# Substitutions in a minibinder for 3-dehydroquinate dehydratase

The target was 3-dehydroquinate dehydratase from Thermus thermophilus.

Target sequence: MVLILNGPNLNLLGRREPEVYGRTTLEELEALCEAWGAELGLGVVFRQTNYEGQLIEWVQQAHQEGFLAIVLNPGALTHYSYALLDAIRAQPLPVVEVHLTNLHAREEFRRHSVTAPACRGIVSGFGPLSYKLALVYLAETLEVGGEGF

Starting binder: GEEEEAERIMAKATRRQLRILYAKFQNEAYREARAAGHDPLSDVDFSRKAFKKFVVSYVREHAGDSGDEDEALALLDQ

In silico complex, binder last:
Amino acid sequence: MVLILNGPNLNLLGRREPEVYGRTTLEELEALCEAWGAELGLGVVFRQTNYEGQLIEWVQQAHQEGFLAIVLNPGALTHYSYALLDAIRAQPLPVVEVHLTNLHAREEFRRHSVTAPACRGIVSGFGPLSYKLALVYLAETLEVGGEGF
Amino acid sequence: GEEEEAERIMAKATRRQLRILYAKFQNEAYREARAAGHDPLSDVDFSRKAFKKFVVSYVREHAGDSGDEDEALALLDQ
């Protein structure tokens, strides 16, 4: 299974600033990720928190919990959370960073990701499809599935 | 019994169909465990026995009015 983590304010997705973040709600995005994952042969667990410490703990514990990889939208923590950067580095799972918007087309203070250097890669600017593209990458690179038979 | 039914269905399924079924099983098993108050993924039952029960349940739910197993499995290819 792949763990999809969503940081602060993503609980408001589809309800605030839809011209910027789109009209897909977080609940709809969860359902899309589950469906996209299943079509790719990946089970998906989808979580969100507004608490930096909770996000850090989920990142730290994911391997021991039995996940194979992390898809991470850190929200605003992307731009300033060295604690989250350190958490990503301290655990063995590949992390794919995702963003709904193109960070490089935003305000100058949003163009820098302090977390990206610890991530396997970043997918930015494709709305909900950023999550799908991360799952496609993981489906191609993770050795999963067949053992369950 | 149910186990024999599951094994017959799984023998008919393609490798791709089985991978999709297993991913759907994992998603449902986690959702049910979380609803029952079992929080860590490590507490979820991902055993072969649990998967076989899911396979039978899936086919019975998605078979058409004829109970056609092939029709139910073909939906996985969409």
């Amino acid at each position: 299974m792949v763990l999809i983590l969503n940081g602060p304010n993503l609980n408001l997705l589809g309800r605030r600033e839809p011209e910027v973040y789109g009209r897909t709600t977080l609940e709809e995005l969860e359902a899309l990720c589950e469906a996209w994952g299943a079509e790719l042969g990946l089970g998906v667990v989808f979580r969100q928190t507004n608490y930096e410490g909770q996000l850090i703990e989920w990142v730290q514990q994911a391997h021991q919990e039995g996940f194979l990889a992390i898809v991470l939208n850190p929200g605003a923590l992307t731009h300033y959370s060295y604690a989250l950067l350190d958490a990503i580095r301290a655990q063995p799972l590949p992390v794919v960073e995702v963003h709904l918007t193109n960070l490089h087309a935003r305000e100058e203070f949003r163009r820098h990701s302090v977390t990206a250097p610890a991530c396997r890669g970043i997918v930015s600017g494709f709305g909900p499809l950023s999550y799908k593209l991360a799952l496609v990458y993981l489906a191609e690179t993770l050795e999963v599935g067949g053992e369950g038979f | 019994g149910e186990e024999e039914e599951a094994e017959r269905i799984m023998a008919k399924a393609t490798r791709r169909q089985l991978r999709i079924l297993y991913a759907k099983f994992q998603n449902e098993a986690y959702r049910e465990a979380r609803a029952a108050g079992h929080d860590p993924l490590s507490d979820v039952d991902f055993s072969r026995k649990a998967f076989k029960k899911f396979v039978v349940s899936y086919v019975r739910e998605h078979a058409g009015d004829s109970g056609d197993e092939d029709e139910a499995l073909a939906l996985l290819d969409q």

All structures and binding effects here were predicted rather than measured, and may be mistaken.

## Step 1: R19T and R48Y

The binder's Arg19, in helix 2, grazed target Gly41, while Arg48, in helix 3, lay against target Phe149 and hydrogen-bonded to its backbone. With threonine and tyrosine in their places, the design ranked far lower than the start. No reliable bound structure emerged. Tyrosine may have been unable to reproduce arginine's hydrogen bond, but either substitution could have been responsible.

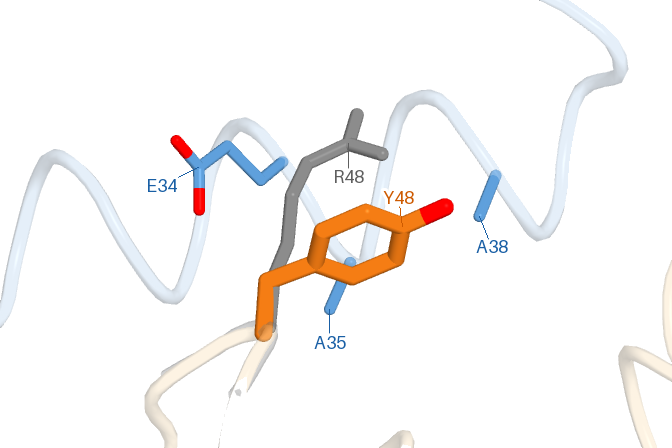
R48Y near target Glu34, Ala35 and Ala38, with the old side chain gray, the new one orange and target residues blue. Each close-up shows one of several predicted models, with close polar atoms joined by dashes; some don't hold up in repeat predictions, and the text doesn't count them.

## Step 2: Y30D

Tyr30, in the binder's helix 2, rested on Val45 in a target strand. Aspartate here brought a large predicted loss and left the binder's placement uncertain. A short, charged side chain was probably a poor replacement for an aromatic ring covering a nonpolar valine.

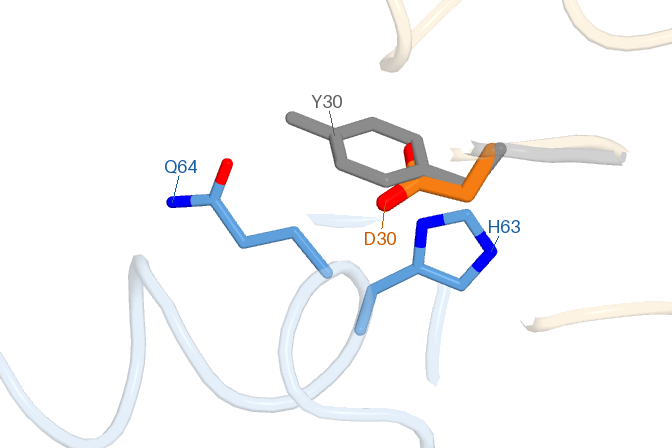
Y30D with target His63 and Gln64.

## Step 3: R16N, S42Y and R48Y

The binder's Arg16, in helix 2, and Ser42, in a loop, brushed target Glu39 and Glu65 respectively, while Arg48 held target Phe149. Replacing all three was predicted to destabilize the complex severely, and no dependable binding arrangement was found. R48Y was shared with step 1, making it a suspect, though it was never tried alone.

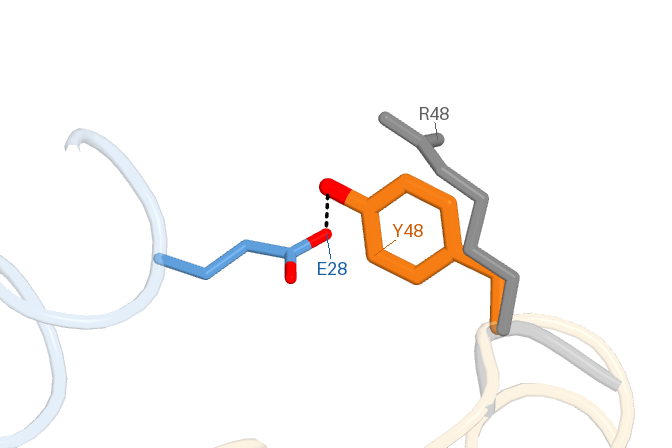
R48Y with target Glu28.

## Step 4: N27T

Asn27, in the binder's helix 2, hydrogen-bonded to the backbone of target Val44. Predicted affinity fell with threonine, so the start remained the running best. Thr27 kept that bond and leaned on target Glu34, but the binder's Arg48 lost its hold on target Phe149. The shorter, branched side chain may have shifted how the binder sat.

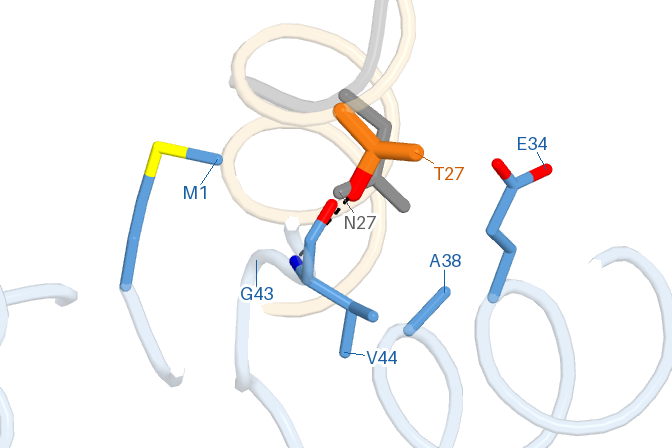
N27T among target Glu34, Ala38, Gly43 and Val44.

## Step 5: D39T and R60K

The binder's loop residue Asp39 lightly touched target Arg47 and Glu65, whereas Arg60, in helix 3, had no lasting partner on the target. The pair of substitutions ranked slightly higher and was carried forward. Neither new residue made steady target contact. Removing a negative charge near Glu65 might have eased repulsion, but the contacts did not establish a cause.

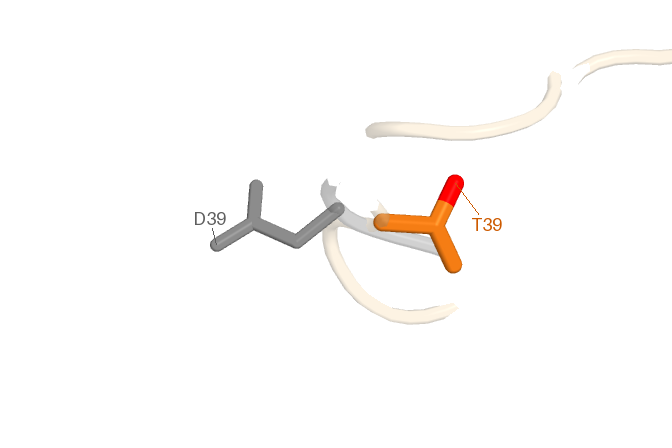
D39T, with no target residue near enough to draw.

## Step 6: K24H and A33S

Both sites lay in the binder's helix 2, where Lys24 just reached target Ala38 and Ala33 made no stable target contact. The ranking hardly moved, and neither substitution was kept. His24 settled against Ala38, and the binder's Arg15 and Arg19 engaged the target's C-terminal tail. Contacts lost by binder residues Leu41, Ser42 and Arg48 may have offset those additions.

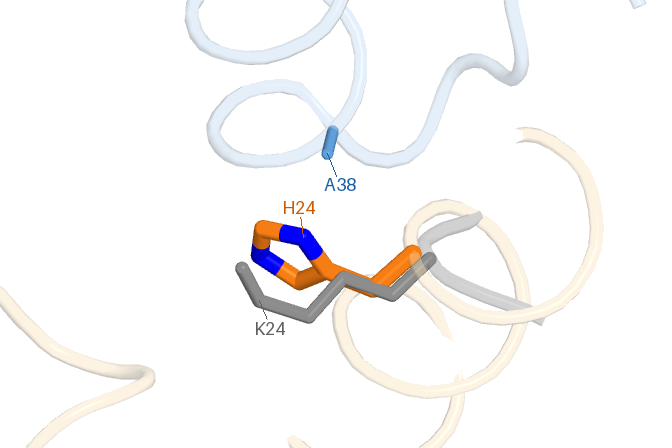
K24H beside target Ala38.

## Step 7: L18K, P40H and S66E

Leu18, in the binder's helix 2, sat against target Phe149. In the binder's loops, Pro40 rested on target Glu65 and Ser66 had no regular target contact. Together the substitutions gave a predicted gain and became part of the running best.

His40 stayed against Glu65, Lys18 let go of Phe149, and Glu66 found no partner. The backbone of binder Thr39 gained a hydrogen bond to target Arg47, although Ser42 and Arg48 of the binder lost hydrogen bonds. Replacing rigid proline perhaps let the loop fit better, but no single substitution could be credited.

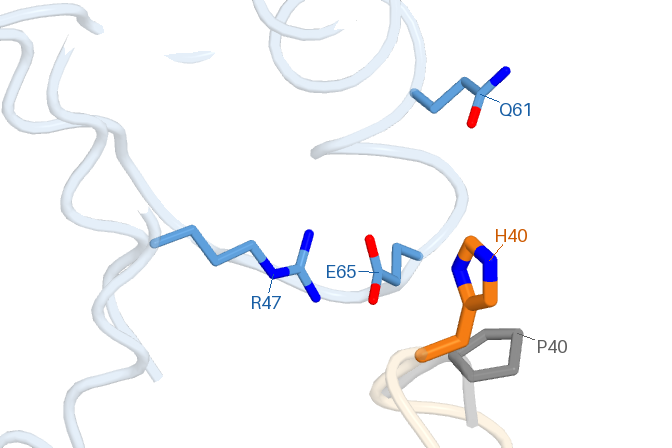
P40H with target Arg47, Gln61 and Glu65.

## Step 8: Q26S and R48W

The binder's Gln26, in helix 2, lay on target Met1, and Arg48 now only skimmed target Gly148 and Phe149. These substitutions were expected to hurt binding and were dropped. Ser26 still touched Met1 and Trp48 packed against Phe149, but binder Leu41 came away from Met1. Thinner coverage of that methionine, or the removal of arginine near the target's C-terminus, could have outweighed the new aromatic packing.

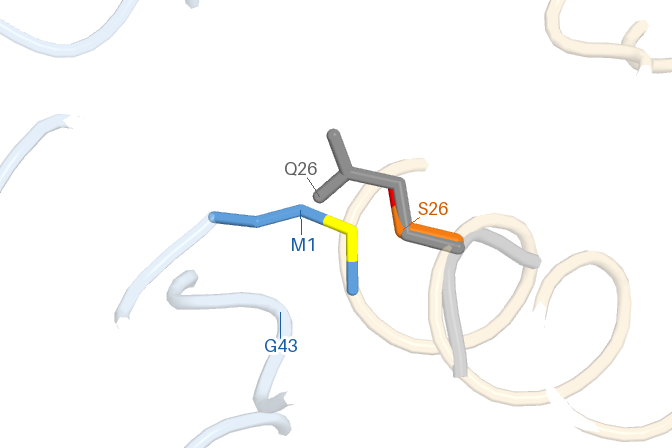
Q26S with target Met1 and Gly43.

## Step 9: N27T and T39D

By now the binder's Asn27 touched target Glu34 and hydrogen-bonded to the backbones of both Glu34 and Val44, while Thr39 bonded to target Arg47 through its own backbone. Predicted affinity was about level after the substitutions, and the running best stood.

Thr27 retained the Val44 bond and the Glu34 packing, but not the Glu34 bond. Asp39 preserved the Arg47 link, which did not use the side chain. Elsewhere, binder Tyr30 gained a hydrogen bond and Arg34 lost a salt bridge. Compared with step 4, this suggested that the cost of Thr27 depended on the surrounding sequence.

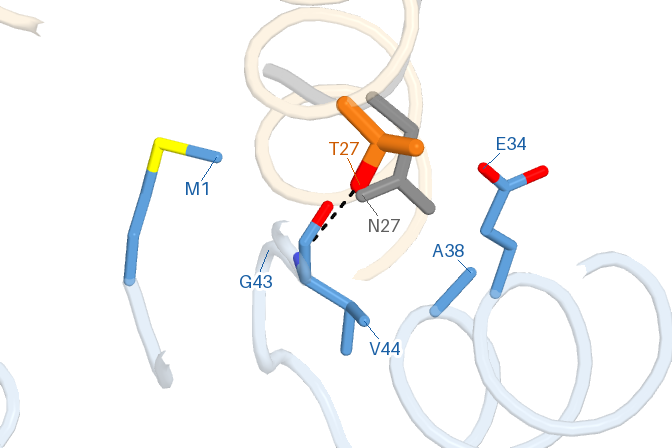
N27T near target Met1, Glu34 and Val44.

## Step 10: S42N

Ser42, in the binder's loop, made only glancing contact with target Glu65. Asparagine ranked about the same and was not adopted. It brushed target Gln64 and Glu65, so exchanging small polar residues at this edge probably mattered little.

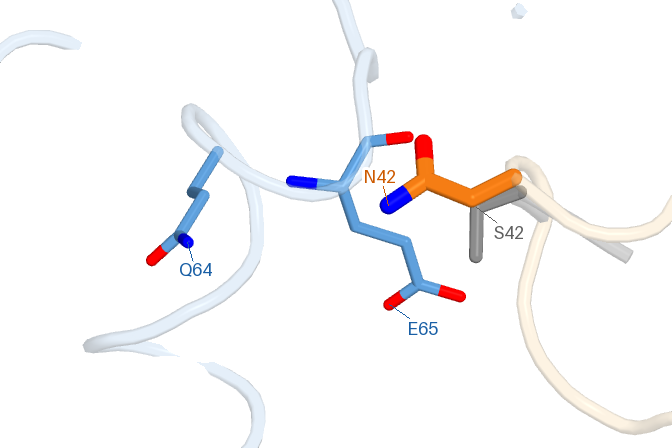
S42N beside target Gln64 and Glu65.

## Step 11: R31Y and L41W

Arg31, in the binder's helix 2, formed a salt bridge with target Glu34. The loop's Leu41 nestled among target Met1, Glu65, Gly66 and Phe67, with its backbone hydrogen-bonded to Glu65. Predicted affinity fell sharply when both were replaced, and the complex could not be modelled with confidence. Tyrosine could not supply the salt bridge, and tryptophan may have been too bulky for leucine's niche; their effects were not separated.

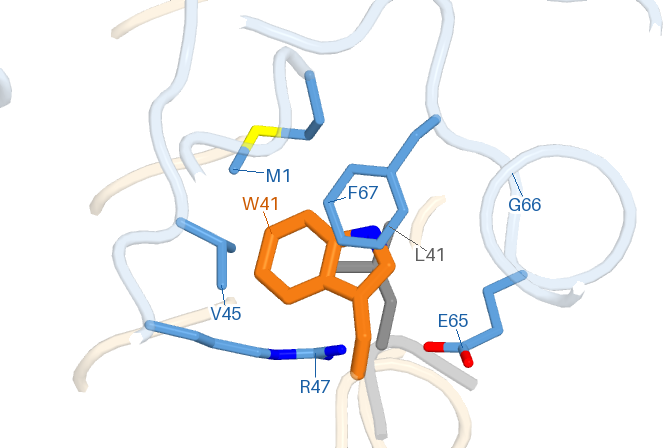
L41W with target Met1, Val45, Glu65, Gly66 and Phe67.

## Step 12: G1S and E66S

Neither the binder's N-terminal Gly1 nor its loop residue Glu66 consistently touched the target. Serine at both sites was predicted to be roughly neutral, leaving the running best in place. Neither serine engaged the target. Since position 66 reverted without evident cost, S66E probably contributed little in step 7.

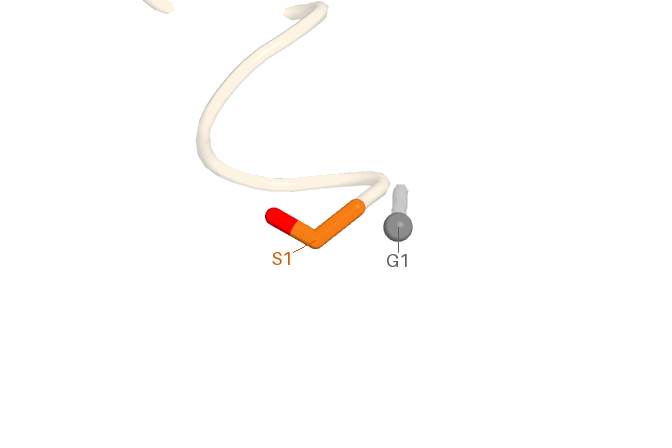
G1S, with no target residue within drawing range.

## Step 13: A23H, N27K and L41F

Ala23, in the binder's helix 2, fitted against target Ala38, Gly41 and Leu42. Asn27 bonded to the target backbone at Glu34 and Val44, and Leu41 filled its niche beside target Phe67. The triple substitution ranked far lower, with no trustworthy bound structure to inspect. Every replacement was larger, so crowding was a plausible cause, as was the loss of asparagine's hydrogen bonds.

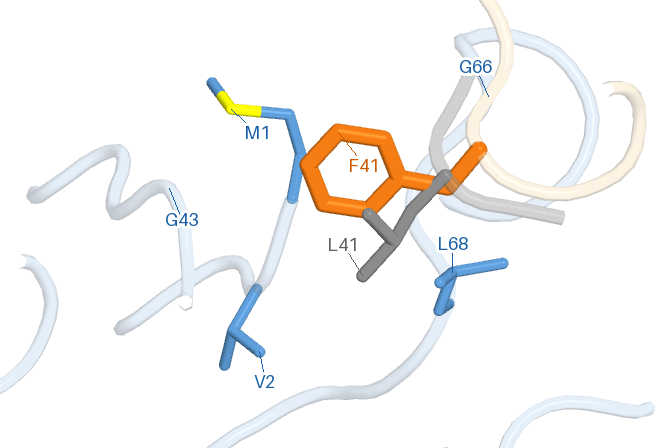
L41F with target Met1, Val2, Gly43, Gly66 and Leu68.

## Step 14: E28H

Glu28, in the binder's helix 2, had no persistent contact with the target. Histidine produced a slight predicted gain and joined the running best. His28 made no steady target contact either, but nearby binder Arg31 added a salt bridge to target Glu30 and packing on Glu34, while binder Leu41 lost touch with target Met1. Removing a neighboring negative charge may have freed Arg31 to face the target's acidic helix.

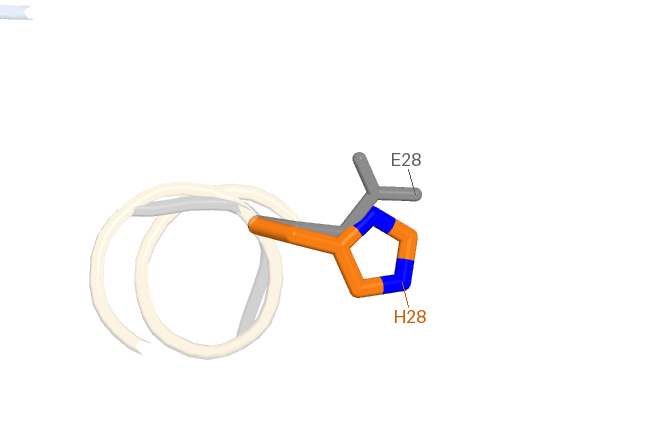
E28H, with no target residue close enough to show.

## Step 15: K24H, S42N and V55I

The binder's Lys24 and Ser42 grazed target Ala38 and Glu65 respectively, and Val55, in helix 3, had no steady target partner. Predicted affinity barely changed, so these substitutions were left out. His24 again met Ala38, Asn42 stayed peripheral and Ile55 did not engage. As in step 6, extra packing on Ala38 seemed to offer little.

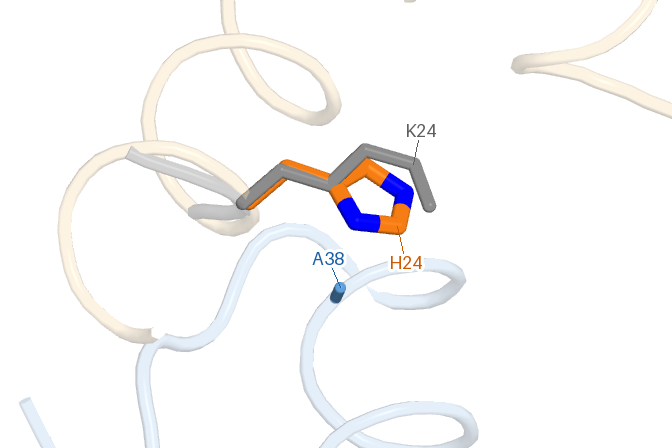
K24H next to target Ala38.

## The best design

The design from step 14 was the overall best and ranked far higher than the start, with a confidently predicted interface. It carried L18K, E28H, D39T, P40H, R60K and S66E.

Final binder: GEEEEAERIMAKATRRQKRILYAKFQNHAYREARAAGHTHLSDVDFSRKAFKKFVVSYVKEHAGDEGDEDEALALLDQ

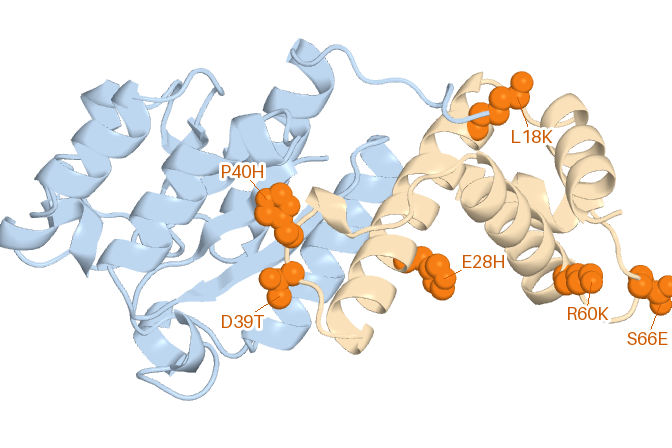
The final complex, with the target pale blue, the binder pale orange and side chains that differ from the start as orange spheres.

## What this target wants from a binder

The predictions favored preserving the binding face of helix 2: a small Ala23 against target Ala38, Gly41 and Leu42, amides at Gln26 and Asn27 to bond with the target backbone, and an aromatic Tyr30 over target Val45. Positive charges at binder Arg31 and Arg34 complemented the target helix bearing Glu30 and Glu34.

In the binder's loop, the favored arrangement put a medium-sized hydrophobic residue, Leu41, against target Glu65, Gly66 and Phe67, with backbone hydrogen bonds from positions 39 and 41. The target's tail, at Gly148 and Phe149, was held by binder Met10, Tyr22, Arg48 and Phe51, along with Lys18, which touched Phe149 in the final model.

The predictions disfavored aspartate at binder position 30, combinations that put an aromatic residue at 48, and combinations that enlarged Leu41 while replacing Arg31, or Ala23 and Asn27. The predicted gains came from around this core, and two slight ones involved removing a negative charge near the target's glutamates.